The target was a DUF4250 domain-containing protein from Gammaproteobacteria. Its binding site ran along a helix, across neighbouring strands and into loops rich in acidic residues.

Target sequence: MLSKNNIDTIDINILISVVNMKLRNDYRSLETLCSSFEIDQQCLITRLAKEGYVYDEEHKHFYHPEK

The starting binder, an antibody Fv: VH: QVQLVQSGAEVKKPGASVKVSCKASGYTFTNYRINWVRQATGQGLEWMGWIDPRDGGTGYAQKFQGRVTMTRNTSISTAYMELSSLRSEDTAVYYCARGGYGRLNLALAYWGQGTTVTVSS VL: QSVLTQPPSVSAAPGQKVTISCSGSSSKFGFFVISWYQQLPGTAPKLLIYDDKKRPSGIPDRFSGSKSGTSATLGITGLQTGDEADYYCGTLYYNGRYSWVFGGGTKLTVL

The predicted pose of the binder on its target:
């Protein structure tokens, strides 16, 4: 389960899948998703970027440029 | 080898525009944003904006909004930064820079050699 | 407002150790990932440290990085006259859109 308490420890493959699924299905923006789970946007961006994922601000999903 | 090669030095009068090019090689050009960073003599690094070569999308620093235009030509793997209404305080070295792969995407791993733009009357 | 703050200058003798600090305001600093850049006179910046403490290939281990609390630190041991340069910390910043933020730079003099 995604929360402010496990954002740094959750498995990266689970994190990317859950975040992209919630952006697709439940939330209209990264801002709304982050405020709903009480997660700082910088924190989430940075956590996923460490694994090579970039946020597409226009299309509202995280992707990996080389995958 | 990832390489960013920039156009040569420019001398401009106040009120003119300048367009600096950045030719990329050694990687798939459309996979990485190109950032533009400038540095006036004796000053620090100042981020100007980025362009995503995939779709031409841009993000500009507030200070340059309205005066800067970043574009690209994917067929020649080249990014451009154009700054208009030049003033003497725009005299600087202009760099293009790219993030790295994986964890390096949180760092500007590759830099062009810089392009000196001098604005003088 | 300055997101990253560095001392304007530091100095030390050849062979010694020096540290350069990069501090941020407030609770958000812990979420930043800090990179360090060396700029030798007349040259483009060169990446020294990424992901707070990692060295890219070709950077000797006498360059080190660390981060804790509201501060990050670049350490340089075995100082050489060729280390005289400006040093910058930087972070990718996001608050609804991406931007890059750099510290003001630190001039290292080797005396």
């Amino acid at each position: 389960m995604l929360s402010k308490n496990n954002i740094d420890t959750i498995d990266i493959n689970i994190l990317i899948s859950v975040v992209n699924m919630k952006l697709r299905n439940d939330y209209r923006s990264l801002e709304t998703l982050c405020s709903s789970f009480e997660i700082d946007q910088q924190c989430l961006i940075t956590r996923l970027a460490k694994e090579g994922y970039v946020y597409d601000e226009e299309h509202k999903h995280f992707y990996h440029p080389e995958k | 080898q990832v390489q960013l090669v920039q156009s040569g030095a420019e001398v401009k009068k106040p009120g003119a525009s300048v367009k600096v090019s950045c030719k990329a090689s050694g990687y798939t050009f459309t996979n990485y944003r190109i950032n533009w960073v400038r540095q006036a003599t004796g000053q620090g690094l100042e981020w100007m904006g980025w362009i995503d070569p995939r779709d031409g999308g841009t993000g500009y620093a507030q200070k340059f909004q309205g005066r800067v235009t970043m574009t690209r030509n994917t067929s020649i793997s080249t990014a451009y930064m154009e700054l208009s209404s030049l003033r003497s305080e725009d005299t600087a070295v202009y760099y293009c820079a790219r993030g790295g792969y994986g964890r390096l995407n949180l760092a500007l791993a590759y830099w062009g050699q810089g392009t000196t733009v001098t604005v003088s009357s | 407002q300055s997101v990253l703050t560095q001392p304007p200058s530091v100095s030390a003798a050849p062979g010694q150790k020096v540290t350069i600090s990069c501090s941020g305001s407030s609770s958000k600093f812990g979420f930043f990932v800090i990179s360090w850049y060396q700029q030798l006179p007349g040259t483009a910046p060169k990446l020294l440290i990424y992901d707070d403490k990692k060295r890219p290939s070709g950077i000797p281990d006498r360059f080190s990085g660390s981060k804790s609390g509201t501060s990050a630190t670049l350490g340089i041991t075995g100082l050489q006259t060729g280390d005289e340069a400006d040093y910058y910390c930087g972070t990718l910043y996001y608050n609804g859109r991406y931007s890059w933020v750099f510290g003001g730079g630190t001039k290292l003099t080797v005396l």

Numbering is sequential along each chain. Binder residues are labelled heavy or light, and all others belong to the target. Every structure and every shift in binding was a prediction, not a measurement. Each variant was compared with the parent sequence, the best design up to that point.

## Variant 1

We begin with heavy Asp55Asn, in CDR-H2, which left predicted binding about the same. The aspartate had sat near the like-charged target Glu58, while asparagine only grazed Asp56, Glu58 and His59. Removing the charge was apparently not enough, and the parent sequence stayed.

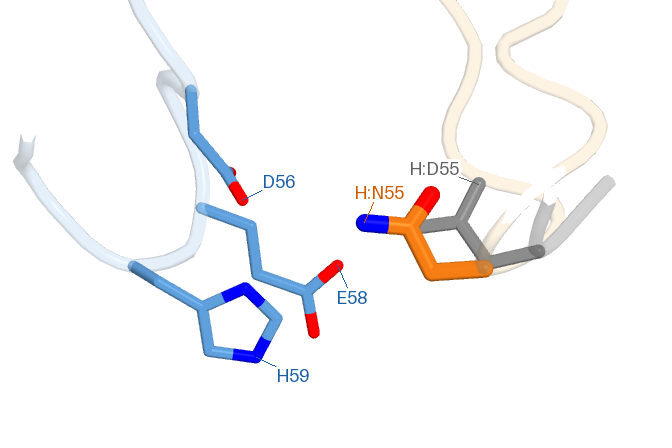
Heavy Asp55Asn, with the old side chain gray, the new one orange, and target Asp56, Glu58 and His59 blue. Throughout, dashed lines are the polar contacts of just the one model drawn; a bond that most other predictions lack is treated as absent in the text.

## Variant 2

At the same position, heavy Asp55Tyr made predicted binding stronger. Tyrosine removed the charge and also rested against target Glu58 and His59. That packing may have helped, though this did not show that a ring was required. The replacement was carried forward.

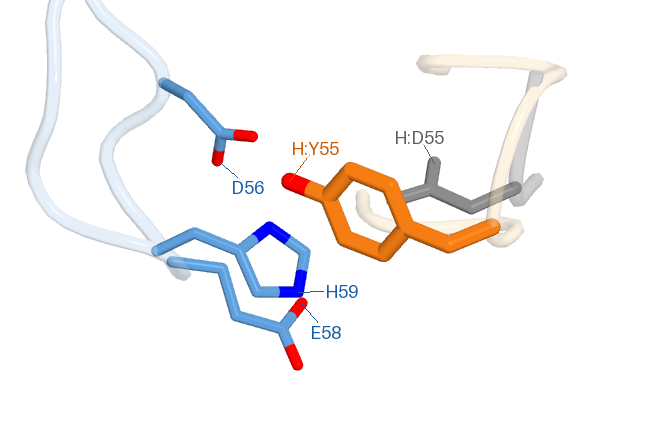
Heavy Asp55Tyr beside target Asp56, Glu58 and His59.

## Variant 3

Heavy Asn31Arg came with light Phe32Leu, Tyr94Trp and Tyr98Asn, and predicted binding was stronger. In CDR-H1, heavy Arg31 kept the contact with target Pro65 and added a salt bridge to Glu66. Light Leu32 lay against target Gln42, as phenylalanine had.

In CDR-L3, light Trp94 still covered target Leu30, Gln41, Ile45, Tyr55 and Glu57, but the larger residue also packed against Gln42 and hydrogen-bonded to Gln41. Light Asn98 traded tyrosine's packing for an extra hydrogen bond to target Glu57. All four replacements entered the parent sequence, and none could be credited alone.

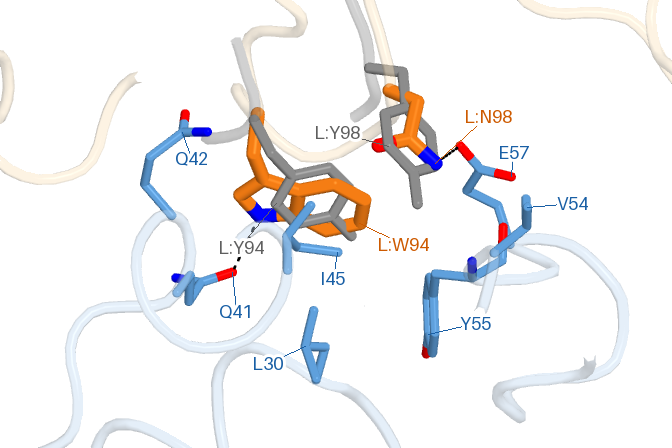
Light Tyr94Trp and Tyr98Asn with target Gln41, Gln42, Ile45, Tyr55 and Glu57.

## Variant 4

Combining heavy Tyr55Asn with light Leu32Phe, Trp94Tyr and Asn98Tyr gave weaker predicted binding. The light-chain reversions gave up the new hydrogen bonds to target Gln41 and Glu57, while heavy Asn55 scarcely reached Glu58 and His59. Any of these losses might have mattered, and nothing was kept.

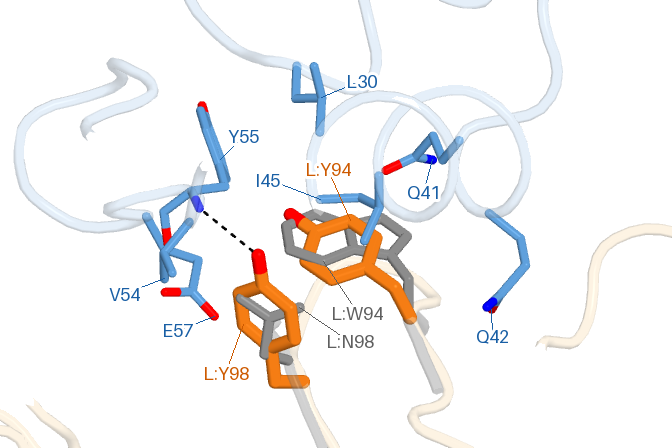
Light Trp94Tyr and Asn98Tyr with target Gln41, Gln42, Ile45, Tyr55 and Glu57.

## Variant 5

With heavy Asp52Ser, in CDR-H2, predicted binding was far weaker. Aspartate had hydrogen-bonded to target Tyr63, whereas serine made no lasting contact, probably because it was too short. Light Asn98 also lost a hydrogen bond to target Glu57. The aspartate stayed.

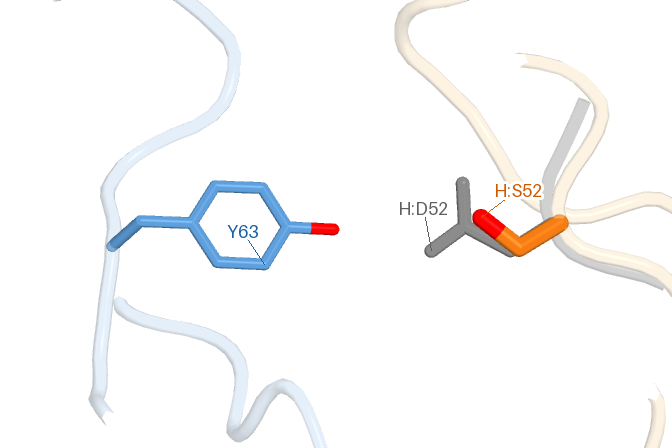
Heavy Asp52Ser beside target Tyr63.

## Variant 6

In CDR-H3, heavy Arg103Tyr weakened predicted binding. Both residues packed against target Lys50, and tyrosine even removed a close approach of positive charges, so the contacts did not explain the loss. Arginine was retained.

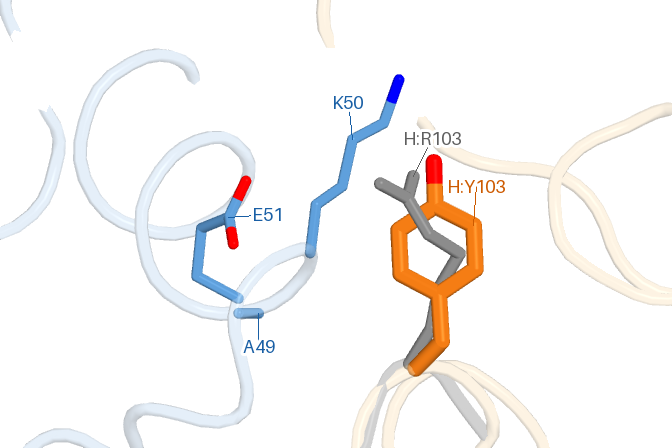
Heavy Arg103Tyr near target Ala49, Lys50 and Glu51.

## Variant 7

Next came heavy Asp52Asn, Tyr55Phe and Asn105His with light Lys28Arg, and predicted binding was much weaker. Heavy Asn52 lost the hydrogen bond to target Tyr63, and heavy Phe55 packed against His59 alone. Heavy His105 touched target Val54 instead of bonding to the backbone of Ala49 and Gly52. A new salt bridge from light Arg28 to target Asp40 evidently could not compensate, and the set was dropped.

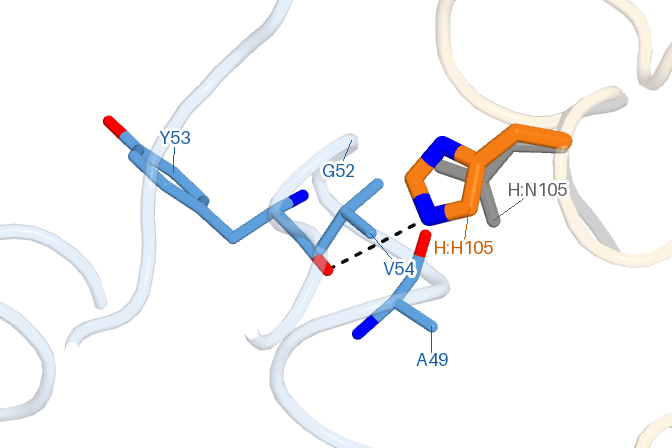
Heavy Asn105His among target Ala49, Gly52, Tyr53 and Val54.

## Variant 8

Heavy Asp52Asn, Tyr55Ser and Arg103Gly, together with light Trp94Tyr, made predicted binding far weaker. Hydrogen bonds to target Tyr63 and Gln41 disappeared, and glycine had no side chain to lay against Lys50. Heavy Ser55 did bond to target Glu58, and light Asp51 paired with Lys50, but the losses seemingly dominated. The parent sequence stood.

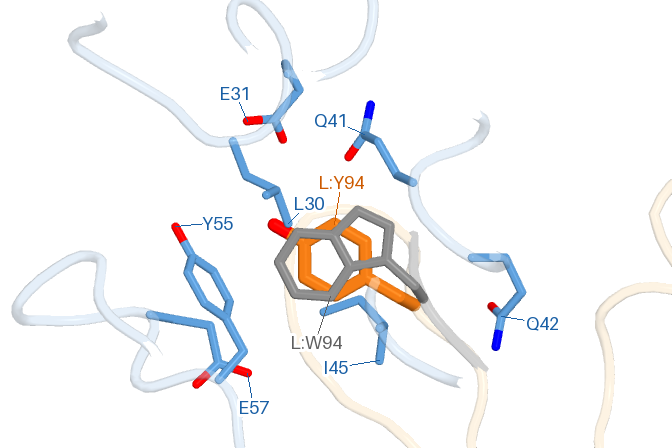
Light Trp94Tyr with target Leu30, Gln41, Gln42, Ile45 and Tyr55.

## Variant 9

The charge reversal heavy Arg33Glu, in CDR-H1, left predicted binding far weaker. Arginine had formed a salt bridge with target Glu57 and a hydrogen bond to the backbone of target Tyr55. The variant could not be placed reliably, so repulsion from Glu57 was only a plausible explanation. It was discarded.

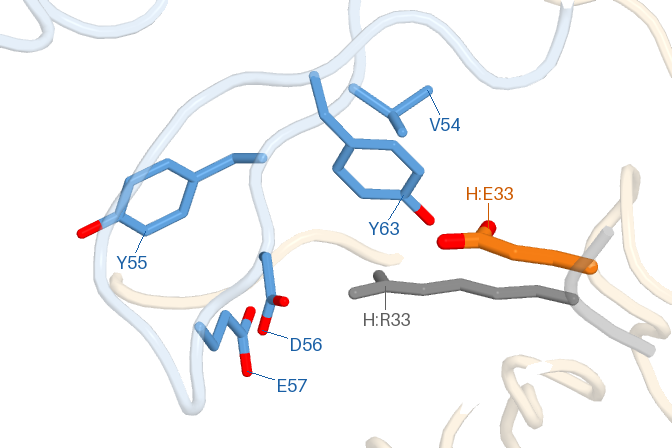
Heavy Arg33Glu near target Tyr55, Asp56, Glu57 and Tyr63.

## Variant 10

When heavy Tyr55Ser and Arg103Gly joined light Trp94Tyr and Asn98Pro, predicted binding was much weaker. Proline, which cannot donate hydrogen bonds, lost asparagine's bonds to target Tyr55 and Glu57. Light Tyr94 covered less of the target than tryptophan, and heavy Gly103 met Lys50 only backbone to backbone. These effects could not be separated, and no replacement was kept.

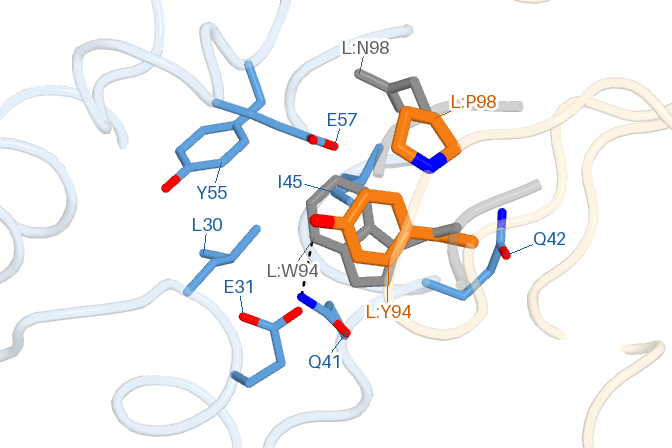
Light Trp94Tyr and Asn98Pro with target Gln41, Ile45, Tyr55 and Glu57.

## Variant 11

On its own, heavy Tyr55Ser left predicted binding essentially unchanged. Packing against target Glu58 and His59 was lost, perhaps offset by a new salt bridge between light Asp51 and target Lys50. The ring thus seemed dispensable, suggesting that other replacements drove the losses in variants 8 and 10. The parent sequence kept tyrosine.

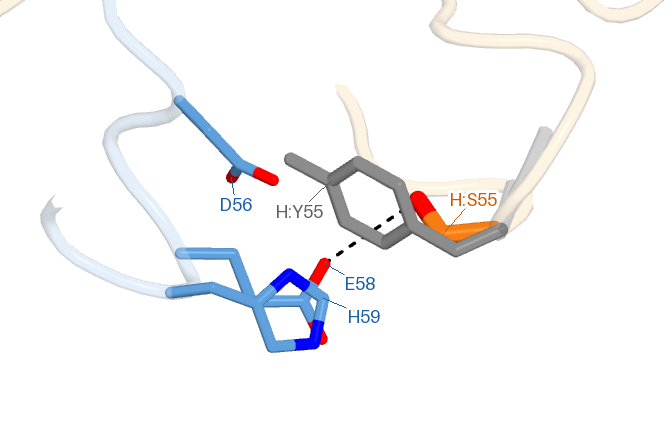
Heavy Tyr55Ser beside target Asp56, Glu58 and His59.

## Variant 12

Light Val33Ala, in CDR-L1, gave stronger predicted binding. Valine had packed against target Thr46, which alanine only brushed. Meanwhile, light Asp51 gained the salt bridge to target Lys50, and light Asn98 settled against Glu57. A smaller side chain may have let its neighbours fit better, although that bridge had also appeared without a net gain. Alanine joined the parent sequence.

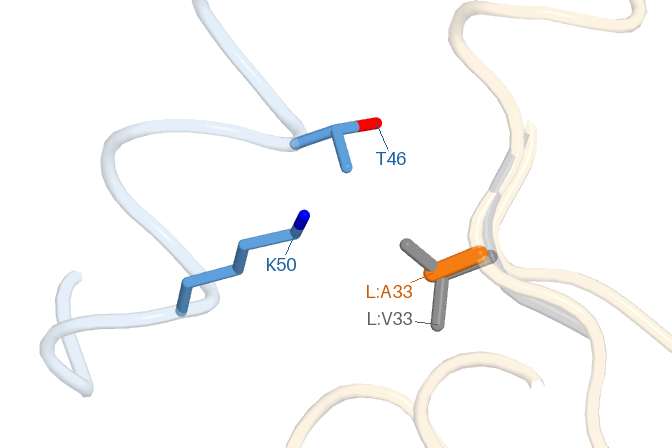
Light Val33Ala near target Thr46 and Lys50.

## Variant 13

After heavy Tyr101Glu, in CDR-H3, predicted binding was much the same. Tyrosine had leaned on target Glu66, and glutamate hardly reached it, suggesting that this packing contributed little. The replacement was not adopted.

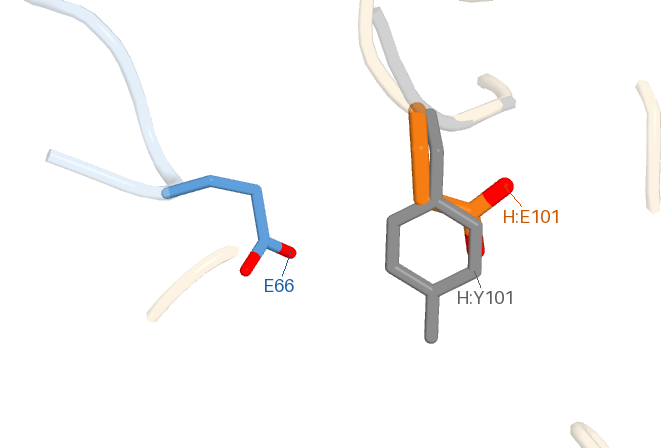
Heavy Tyr101Glu beside target Glu66.

## Variant 14

Heavy Tyr55Asn with light Ala33Val, Trp94Tyr and Asn98Tyr produced far weaker predicted binding. As in variant 4, hydrogen bonds to target Gln41 and Glu57 went, along with packing against Glu58 and His59. Heavy Arg103 also lost its bond to the target Lys50 backbone. Restoring valine probably added to the cost, and the parent sequence stayed.

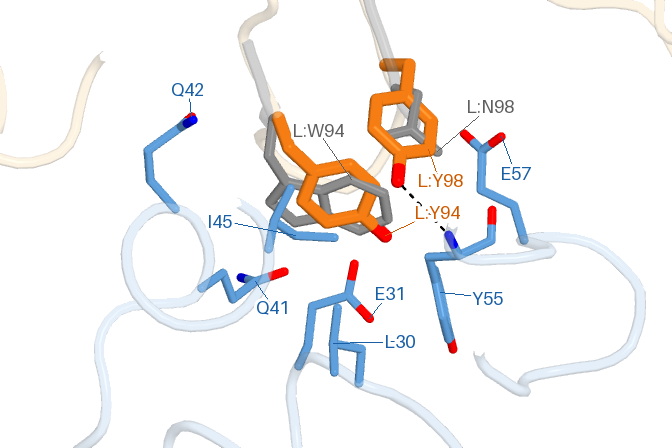
Light Trp94Tyr and Asn98Tyr among target Leu30, Gln41, Ile45, Tyr55 and Glu57.

## Variant 15

For light Tyr93Val, in CDR-L3, predicted binding was weaker. Neither residue did more than skim target Gln42. However, light Trp94 lost its packing there, and light Asn98 lost hydrogen bonds to target Tyr55 and Glu57. The tyrosine, which was retained, may have supported the loop's shape.

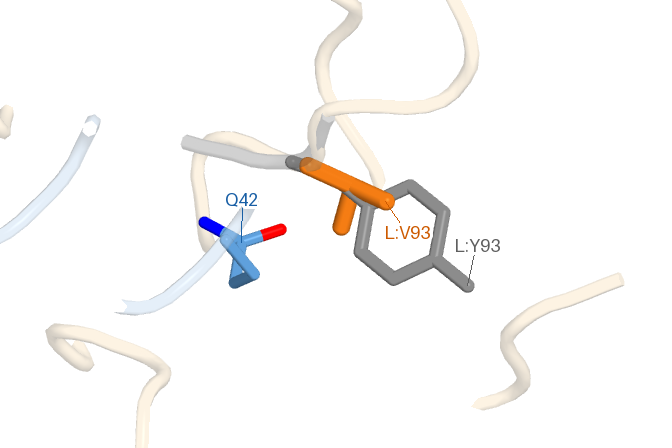
Light Tyr93Val beside target Gln42.

## Variant 16

Heavy Leu106Tyr, in CDR-H3, sharply weakened predicted binding. Both side chains lay against target Ala49 and Lys50, but heavy Arg103 lost its bond to the Lys50 backbone. The bulkier ring may have disturbed the loop, though the contacts hardly explained so large a loss. Leucine stayed.

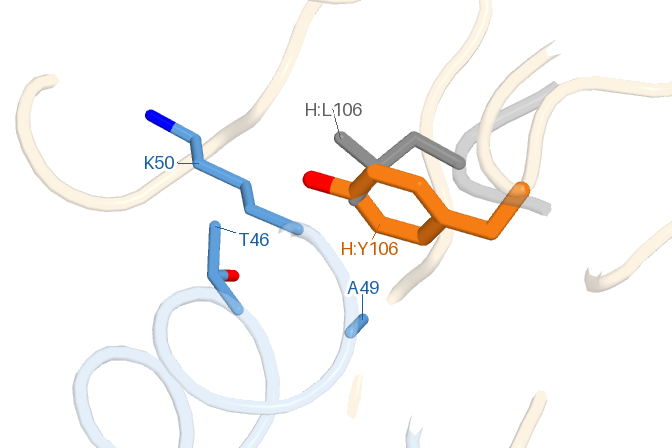
Heavy Leu106Tyr near target Thr46, Ala49 and Lys50.

## Variant 17

With light Asn98Leu, predicted binding held roughly level. Leucine kept the main-chain hydrogen bond to target Glu57 and exchanged asparagine's other bonds for packing against target Ile45 and Tyr55. Nonpolar contact apparently substituted for polar contact, and the parent sequence kept asparagine.

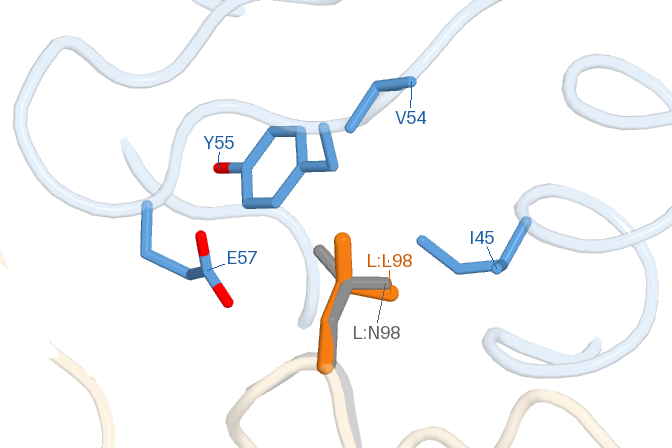
Light Asn98Leu among target Ile45, Val54, Tyr55 and Glu57.

## Variant 18

Heavy Arg33Asn, Trp50Lys and Arg103Glu, plus light Tyr93Thr, made predicted binding far weaker. Heavy Asn33 lost arginine's links to target Tyr55 and Glu57, although heavy Lys50 formed its own salt bridge to Glu57 where tryptophan had packed. Heavy Glu103 still lay against target Lys50, and light Thr93 remained peripheral. Variant 9 made the loss of heavy Arg33 a suspect, but it was not isolated here. The set was dropped.

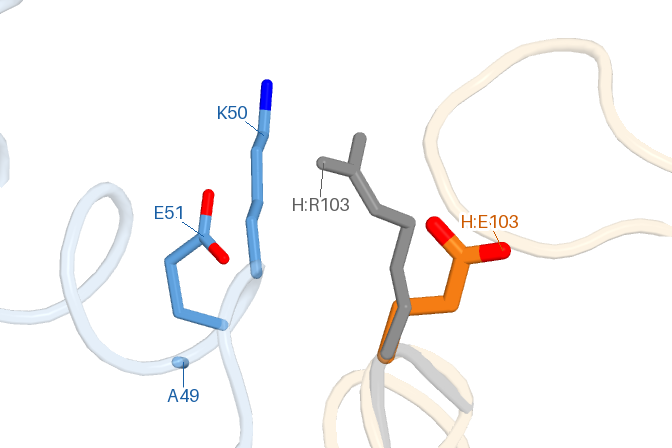
Heavy Arg103Glu near target Ala49, Lys50 and Glu51.

## What the predictions favored

The best design was variant 12, carrying heavy Asn31Arg and Asp55Tyr with light Phe32Leu, Val33Ala, Tyr94Trp and Tyr98Asn. Its predicted binding was far stronger than at the start, and its interface was modelled with confidence.

Final sequence: VH: QVQLVQSGAEVKKPGASVKVSCKASGYTFTRYRINWVRQATGQGLEWMGWIDPRYGGTGYAQKFQGRVTMTRNTSISTAYMELSSLRSEDTAVYYCARGGYGRLNLALAYWGQGTTVTVSS VL: QSVLTQPPSVSAAPGQKVTISCSGSSSKFGFLAISWYQQLPGTAPKLLIYDDKKRPSGIPDRFSGSKSGTSATLGITGLQTGDEADYYCGTLYWNGRNSWVFGGGTKLTVL

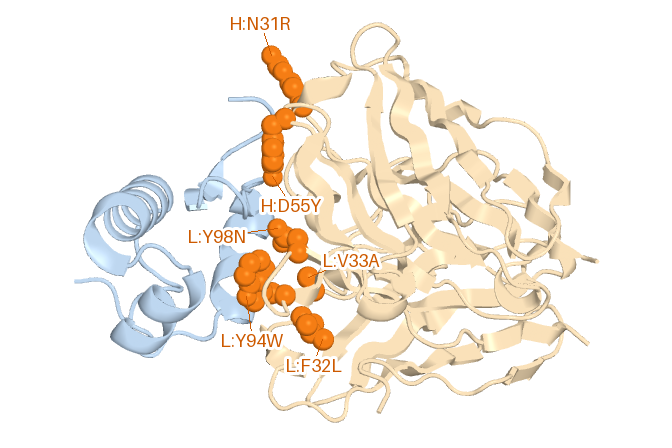
The whole final complex, with the target pale blue, the binder pale orange and the changed side chains as orange spheres.

Along the target's strands and acidic loops, the predictions favored arginine at heavy 33, facing Glu57. Heavy Arg31 and Arg54 supplied further salt bridges, though neither was tested alone. Aspartate was preferred at heavy 52, even though its bond to target Tyr63 did not appear in every model. Heavy 55 suited tyrosine or serine.

Against the helix, they favored leucine at heavy 106, arginine at heavy 103 and a small alanine at light 33. In CDR-L3, the preferred combination had tyrosine at light 93, a broad tryptophan at light 94, never tested alone, and asparagine or leucine at light 98 with its backbone bonded to target Glu57.

The changes to avoid were a negative charge at heavy 33, loss of heavy Asp52, tyrosine at heavy 103 or 106, valine at light 93 and, less certainly, proline at light 98.